Researcher: How does a small protein grip a site made largely of greasy side chains and exposed backbone, with charges at its rim? The target is an allophanate hydrolase C-terminal domain-containing protein from Frankiaceae, and the binder is a 75-residue minibinder.

Target: MTDPPRPARPSPAASPEPAVPLLVVGAHMAGFPAHGRISRHGAVPLGRVRTAPGYRLHDLGGDPARPGLVRDPAVTTSATGELWRLPRPAIAELLLETVPPLGFGWVDLADGRRVLGYLCEAAATAGRPLVPDGDWRRRLP

Starting binder: MKYKFFKGYKFTKKDLELFEELVKELAKDSFNKEELEDLRKKFNKLAKKYADKDPKFAKYFKNQIDFVIDFLIEQ

Predicted complex (target, then binder):
Amino acid sequence: MTDPPRPARPSPAASPEPAVPLLVVGAHMAGFPAHGRISRHGAVPLGRVRTAPGYRLHDLGGDPARPGLVRDPAVTTSATGELWRLPRPAIAELLLETVPPLGFGWVDLADGRRVLGYLCEAAATAGRPLVPDGDWRRRLP
Amino acid sequence: MKYKFFKGYKFTKKDLELFEELVKELAKDSFNKEELEDLRKKFNKLAKKYADKDPKFAKYFKNQIDFVIDFLIEQ
């Protein structure tokens, strides 16, 4: 288990400028291989959160492996992730890195907030295992 | 481009360079709604080039652009 990055990296531009919370549930989380893709924009941690019920988290495989989060009103499960505050321009930059089956979308949190996150096409999860407890940090024993 | 999967997902090199340039414009700290709508048109023109050859990708790309532009307008 790796620690989250130190706050000394975030840019002062994260203060009163337009800034947005982004939910990440996989490779962008602190200590994971793609965290640098948000930390380079001065992302500020807002804490661990869970989605509302009605989300499935699947292991899509790959190298590195990545999860897919699907909104599915038929399930009662939820996912655990991290909320990070990014400057608004960073969202545009992240577009360069976002490809199918993942895309930007709105995610409902357990506390009633609705935040920007990454959602996965449901079809891409066919035959893909659920992530234990909906928590990517628990993906491997 | 730093990300291997963009190179695998349909853009010619020239179109990828255009996409990257448009994203740089989109990532400016200040813009107004008129500027964002102009960028939407340019991104959508790029998506339309792929509509016959890969309609699923073109639709995906258009939807992502529309979502991000709408999101930025609301900010």

Modeller: Every structure and binding outcome here is computed, not measured. The binder's first helix lies against the target helix bearing Ala92, Leu95 and Leu96, while its third reaches the target strand from Leu102 to Trp106. Each candidate is built on and compared with the incumbent, the best design so far.

Researcher: True or false: phenylalanine 31 to alanine, with leucine 72 to tyrosine, weakens binding.

Modeller: True, as predicted. Ala31, in a loop, nearly loses the target's Arg88. Tyr72, in the third helix, adds hydrogen bonds to the target backbone at Arg88 and Ala92, but the pose shifts and contacts elsewhere rearrange. Either mutation could be responsible.

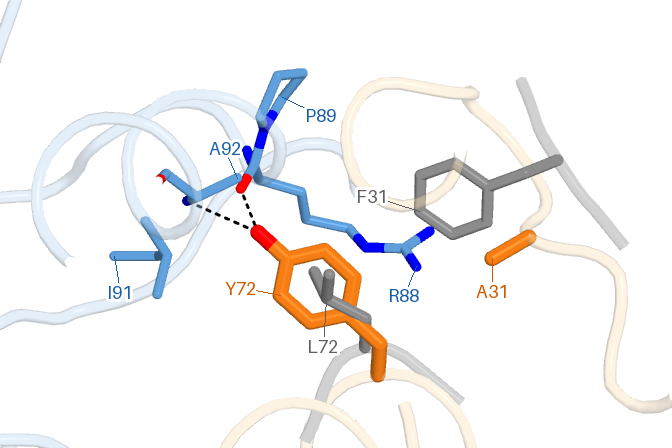
Leucine 72 to tyrosine and phenylalanine 31 to alanine near Arg88 and Ile91, with old side chains gray, new ones orange and target residues blue. The close-ups each come from a single predicted structure, whose polar contacts are dashed; some don't hold up in repeat predictions, and the text doesn't count them.

Researcher: How does isoleucine 65 to leucine, with phenylalanine 67 to isoleucine, fare?

Modeller: Far worse in the prediction. Within the third helix, Leu65 settles against the target's Leu95, but the smaller Ile67 gives up its Trp106 and Leu116. The binder's Phe71 also loses the target's Ile91, so thinner packing may contribute.

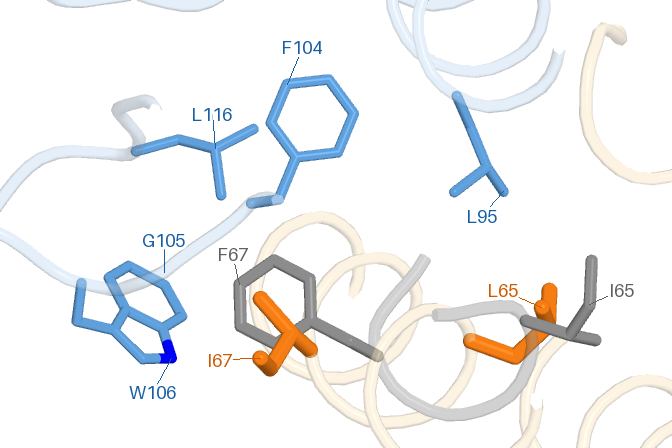
Phenylalanine 67 to isoleucine and isoleucine 65 to leucine near the target's Leu95, Phe104 and Trp106.

Researcher: Characterise the outcome of phenylalanine 71 to alanine with leucine 72 to phenylalanine.

Modeller: Improved predicted binding, making this the incumbent. Ala71 keeps the target's Trp106 and Leu116 but releases Val20 and Ile91. Phe72 takes over those two while retaining Arg88. The ring in effect moves one position along the helix, where it plausibly fits this greasy patch better.

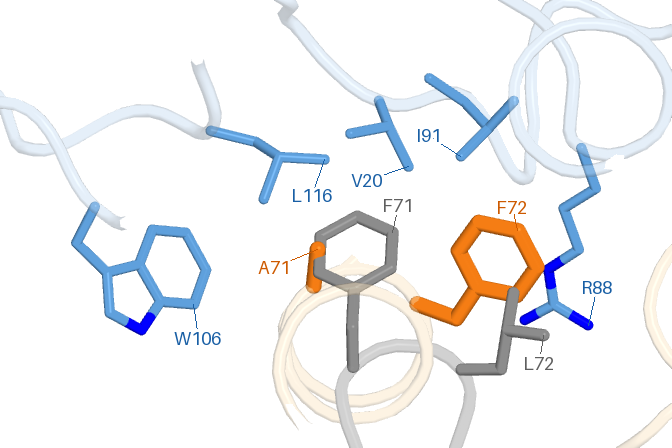
Phenylalanine 71 to alanine and leucine 72 to phenylalanine near the target's Val20, Arg88 and Ile91.

Researcher: Is lysine 4 to arginine, with glutamine 75 to asparagine, likely to gain or lose affinity?

Modeller: Likely neither, so the incumbent stays. These are conservative swaps at the binder's ends. Arg4 loses a glancing touch on the target's Leu96, and Asn75 still rests on its Val20.

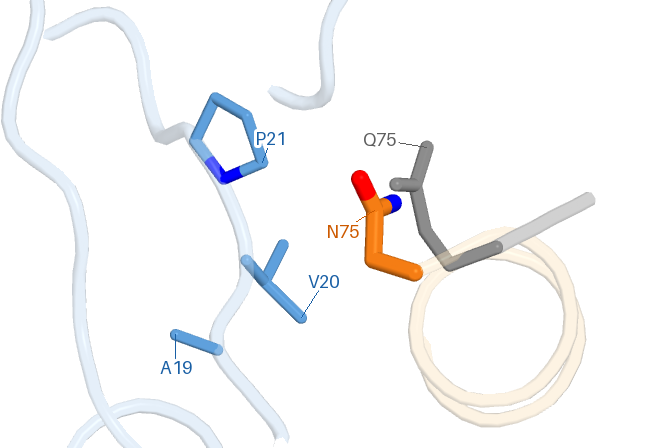
Glutamine 75 to asparagine near the target's Ala19, Val20 and Pro21.

Researcher: Which way does tyrosine 9 to tryptophan, with phenylalanine 31 to leucine, shift affinity?

Modeller: Neither way, in the prediction. The larger Trp9, in the opening loop, newly reaches the target's Leu95 and hydrogen-bonds to its Leu96 backbone. Leu31 keeps a backbone bond to the target's Arg88, which needs no ring. Lost contacts at binder positions 28 and 29 may offset the gains.

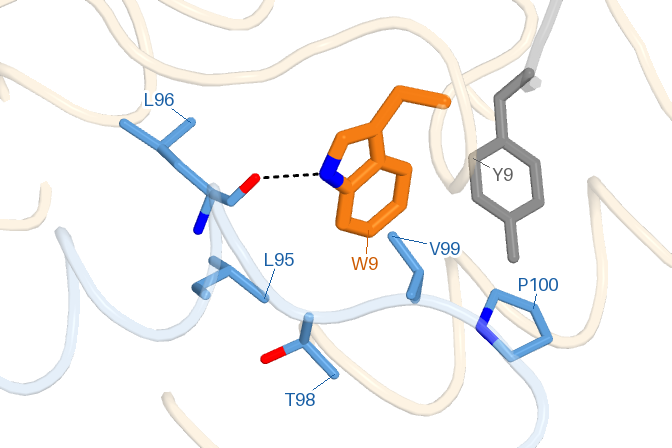
Tyrosine 9 to tryptophan near the target's Leu95, Leu96 and Val99.

Researcher: Describe how lysine 28 to tyrosine, with phenylalanine 67 to threonine, binds.

Modeller: About as the incumbent does, in the model. Tyr28, in a loop, trades a backbone bond to the target's Arg88 for packing on Pro89. Thr67 still covers the target's Phe104, Gly105 and Trp106, suggesting that a ring is optional here.

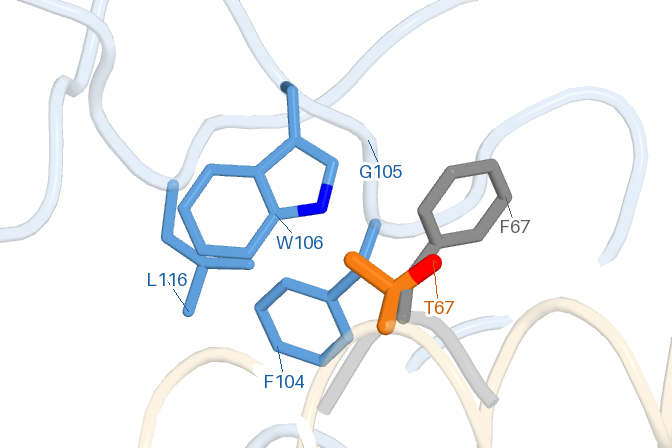
Phenylalanine 67 to threonine near the target's Phe104, Gly105 and Trp106.

Researcher: True or false: phenylalanine 19 to leucine, with leucine 36 to phenylalanine, weakens binding.

Modeller: True, the model expects weaker binding. Leu19, in the first helix, still meets the target's Leu96, and Phe36, in the second, makes firmer contact with its Arg88. The contacts don't explain the drop.

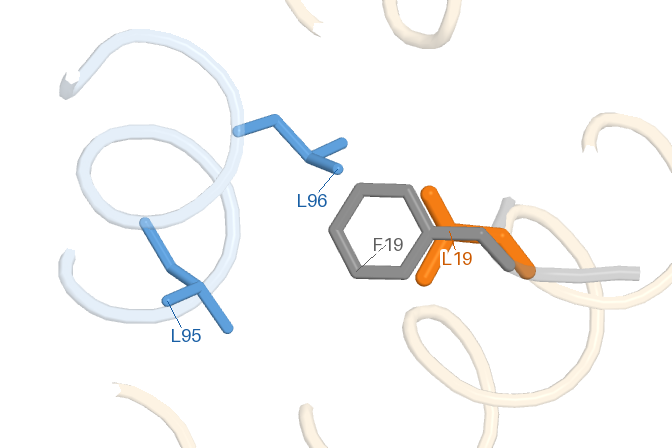
Phenylalanine 19 to leucine near the target's Leu95 and Leu96.

Researcher: How does valine 23 to methionine, with phenylalanine 31 to alanine, fare?

Modeller: Better in the prediction, and it becomes the incumbent. Met23, in the first helix, adds the target's Leu95 to Ala92 and Leu96, plausibly because a long, flexible side chain reaches further. Ala31 keeps the backbone bond to Arg88, and the binder's Lys4 gains one to the Leu96 backbone. The two mutations' shares can't be separated.

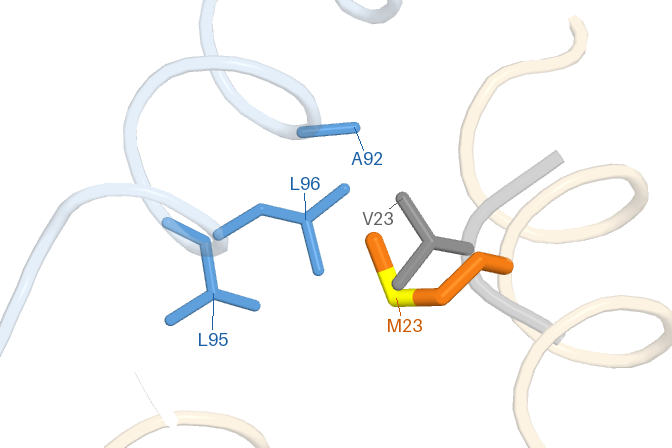
Valine 23 to methionine near the target's Ala92, Leu95 and Leu96.

Researcher: Characterise phenylalanine 72 to tryptophan with glutamine 75 to lysine.

Modeller: Severely impaired predicted binding. Trp72 keeps the same target neighbours but loses the backbone bond to Arg88, while the terminal Lys75 only grazes the target's Ala19 and Val20. The bigger ring may fit poorly, though the new charge could also matter.

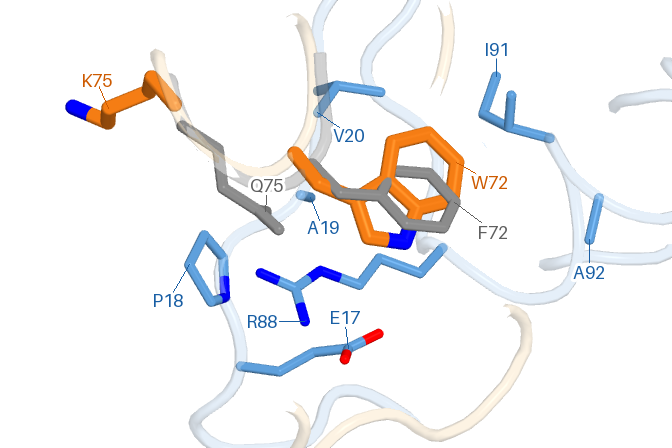
Phenylalanine 72 to tryptophan and glutamine 75 to lysine near the target's Val20, Arg88 and Ile91.

Researcher: Does phenylalanine 5 to tyrosine, with glutamine 64 to phenylalanine, gain or lose affinity?

Modeller: It likely loses a great deal, and the model cannot place the binder reliably. In the incumbent, Phe5 of the opening loop lies on the target's Leu95 and Leu96, and Gln64 of the third helix hydrogen-bonds to its Phe104 backbone. A phenyl side chain cannot make that bond, but without a pose the cause is uncertain.

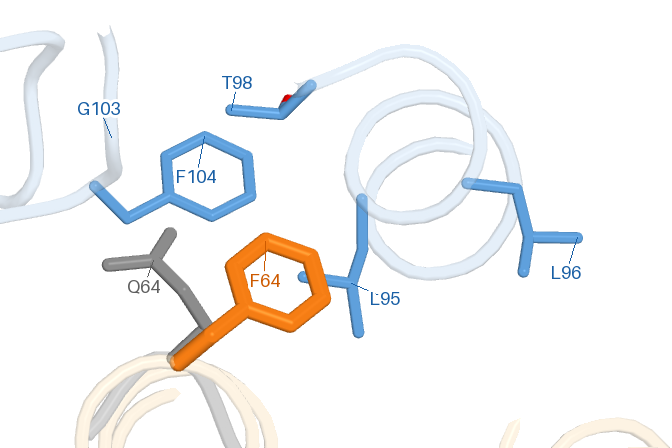
Glutamine 64 to phenylalanine, laid onto the earlier design's pose, near the target's Leu95, Gly103 and Phe104.

Researcher: Which way does glutamate 34 to lysine, with lysine 53 to alanine, shift affinity?

Modeller: Predicted affinity stays level. Both sit in the second helix, without lasting target contact before or after. The pose shifts, trading some contacts for others.

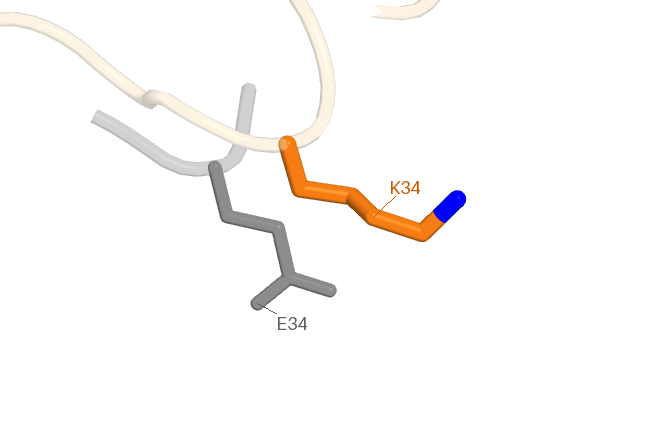
Glutamate 34 to lysine, with the old binder laid onto the new pose and no target residue close enough to draw.

Researcher: Describe how alanine 31 to valine, with phenylalanine 72 to leucine, binds.

Modeller: Far more weakly, by prediction. Val31 keeps its backbone bond, but Leu72 loses the target's Val20 and Ile91, along with its own bond to Arg88. With alanine at binder position 71, no neighbouring ring can fill in, which may explain the drop. The binder's Phe5 also slips off the target's Leu95 and Leu96.

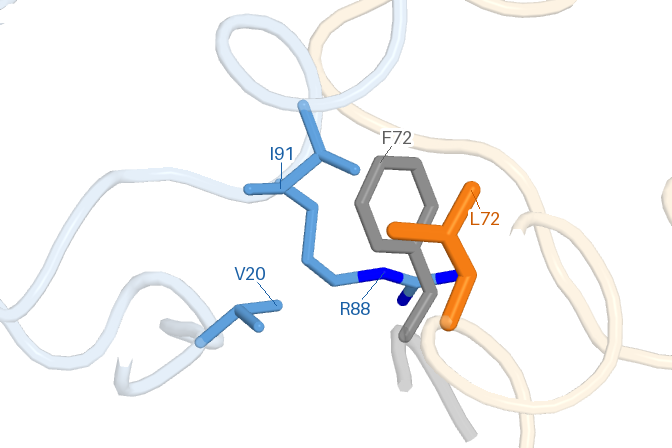
Phenylalanine 72 to leucine near the target's Val20, Arg88 and Ile91.

Researcher: True or false: phenylalanine 67 to arginine, with phenylalanine 72 to valine, weakens binding.

Modeller: True, in the model. Arg67 forms a salt bridge with the target's Asp3 but leaves Gly105 and Trp106, and the short Val72 reaches only Arg88. The new charge pair apparently cannot repay the lost packing.

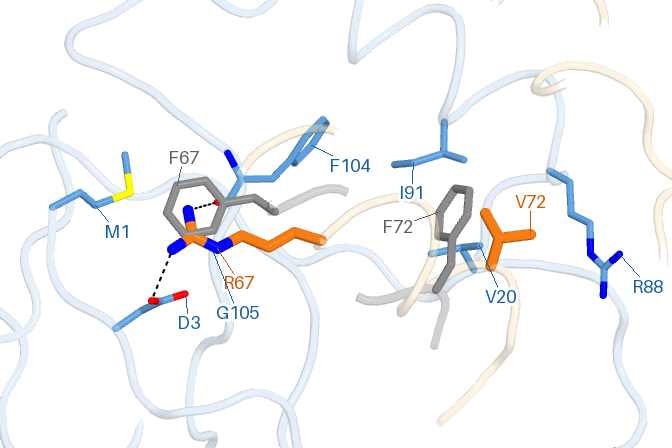
Phenylalanine 67 to arginine and phenylalanine 72 to valine near the target's Asp3, Arg88 and Phe104.

Researcher: How does tyrosine 3 to asparagine, with phenylalanine 67 to methionine, fare?

Modeller: About equally, as modelled. Asn3, in the opening loop, merely brushes the target's Leu96, where tyrosine rests against it. Flexible, nonpolar Met67 preserves the ring's contacts along the target strand.

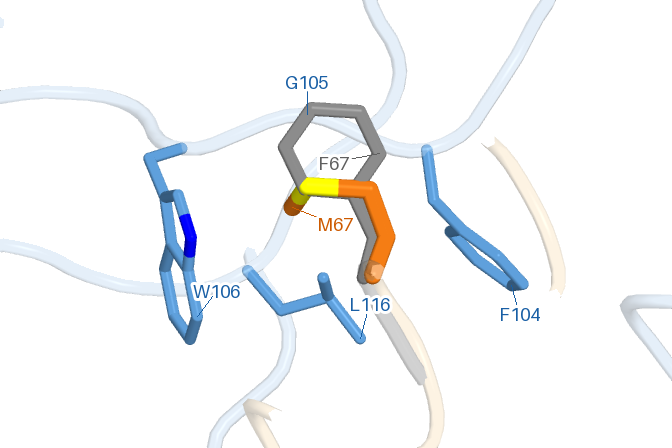
Phenylalanine 67 to methionine near the target's Phe104, Gly105 and Trp106.

Researcher: Characterise tyrosine 3 to isoleucine with glutamate 74 to alanine.

Modeller: Essentially unchanged predicted binding. Ile3 loosens from the target's Leu96, and Ala74, at the third helix's end, forfeits a salt bridge with its Arg114. Water may compete for that charge pair, leaving it worth little.

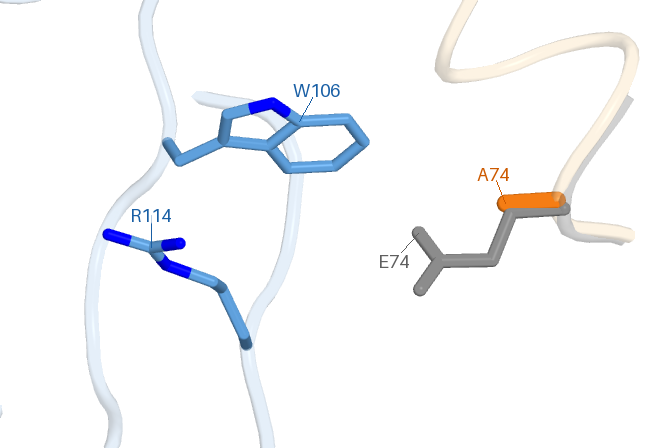
Glutamate 74 to alanine near the target's Trp106 and Arg114.

Researcher: Does phenylalanine 67 to methionine, with glutamate 74 to glutamine, gain or lose affinity?

Modeller: Predicted affinity holds. Met67 covers the strand and also reaches the target's Leu116. Neutral Gln74 exchanges the salt bridge for packing on the target's Trp106, so the bridge again looks dispensable.

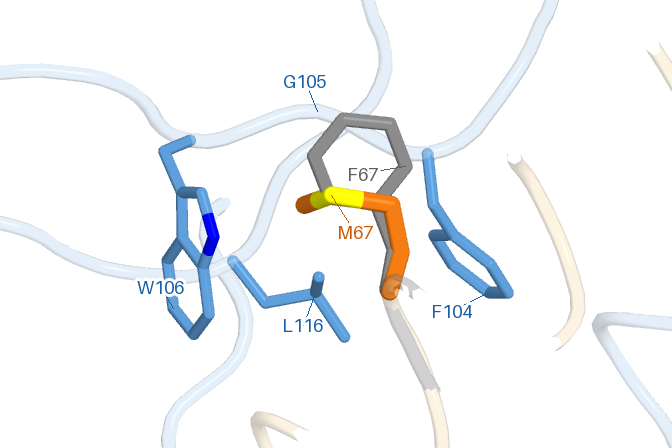
Phenylalanine 67 to methionine near the target's Phe104, Trp106 and Leu116.

Researcher: Which way does tyrosine 60 to lysine, with phenylalanine 72 to aspartate, shift affinity?

Modeller: Steeply downward, in the prediction. Lys60, in the third helix, pairs with the target's Glu121 but loses packing on Val99 and Pro100 and hydrogen bonds to the Val99 and Leu102 backbone. Asp72 pairs with the target's Arg88 but abandons Val20 and Ile91, and the pose shifts. Salt bridges seem poor substitutes for these rings.

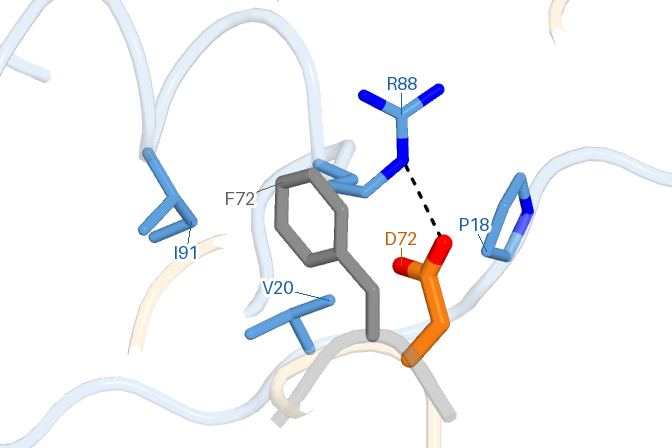
Phenylalanine 72 to aspartate near the target's Pro18, Val20, Arg88 and Ile91.

Researcher: Describe how alanine 27 to arginine, with phenylalanine 67 to tryptophan, binds.

Modeller: Much like the incumbent, as computed. Arg27, in the first helix, stays on the target's Pro89 and adds a salt bridge with Glu93. Trp67 loses the target's Trp106, which the binder's Asp70 picks up. Gains and losses may cancel.

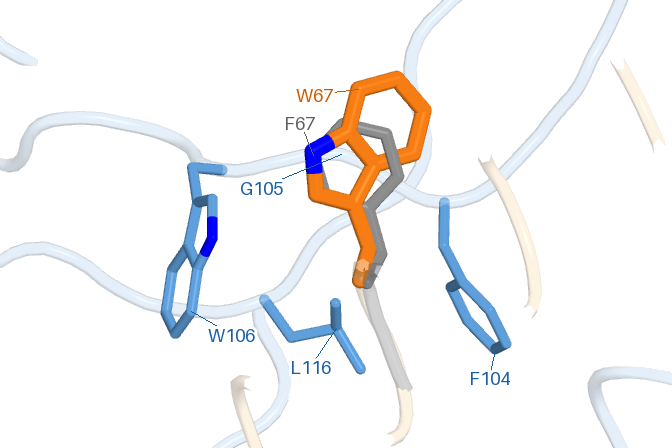
Phenylalanine 67 to tryptophan near the target's Phe104, Gly105 and Trp106.

Researcher: True or false: aspartate 29 to glutamate, with glutamine 64 to proline, weakens binding.

Modeller: True, as predicted. Loop position 29 hardly meets the target either way. Pro64 keeps the target's Leu95 but loses Gly103 and Phe104, including the hydrogen bond. Proline has no donor to offer and may also distort the helix.

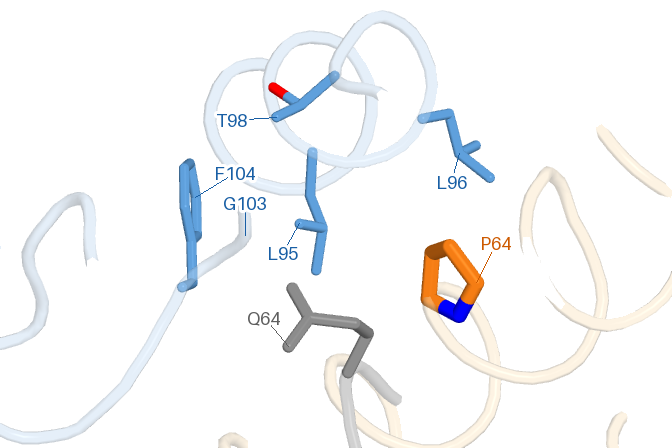
Glutamine 64 to proline near the target's Leu95, Gly103 and Phe104.

Researcher: Which design stands best overall?

Modeller: The one carrying valine 23 to methionine, phenylalanine 31 to alanine, phenylalanine 71 to alanine and leucine 72 to phenylalanine. It is predicted to bind better than the start, with a confidently modelled interface.

Final binder: MKYKFFKGYKFTKKDLELFEELMKELAKDSANKEELEDLRKKFNKLAKKYADKDPKFAKYFKNQIDFVIDAFIEQ

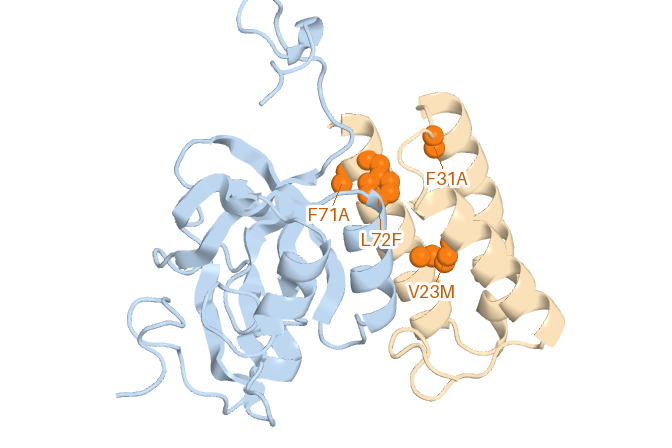
The final complex, with the target pale blue, the binder pale orange and side chains that differ from the start as orange spheres.

Researcher: What does this target want from a binder?

Modeller: The predictions favor nonpolar packing supported by hydrogen bonds to backbone, though paired mutations make each assignment an inference. On the binder, they favor Phe72 beside a small Ala71, covering the target's Val20, Arg88 and Ile91. Long, greasy Met23, together with Phe5 and Phe19, covers the target helix around Leu96. Tyr60 and Gln64 supply donors for the target's exposed backbone.

Binder position 67 accepts methionine, threonine or tryptophan, although candidates with isoleucine or arginine there fall back. Positions 3, 31 and 74 look forgiving. The predictions argue against replacing Phe72 with anything smaller, bulkier or charged, removing the donor at 64, or trading packed rings for salt bridges.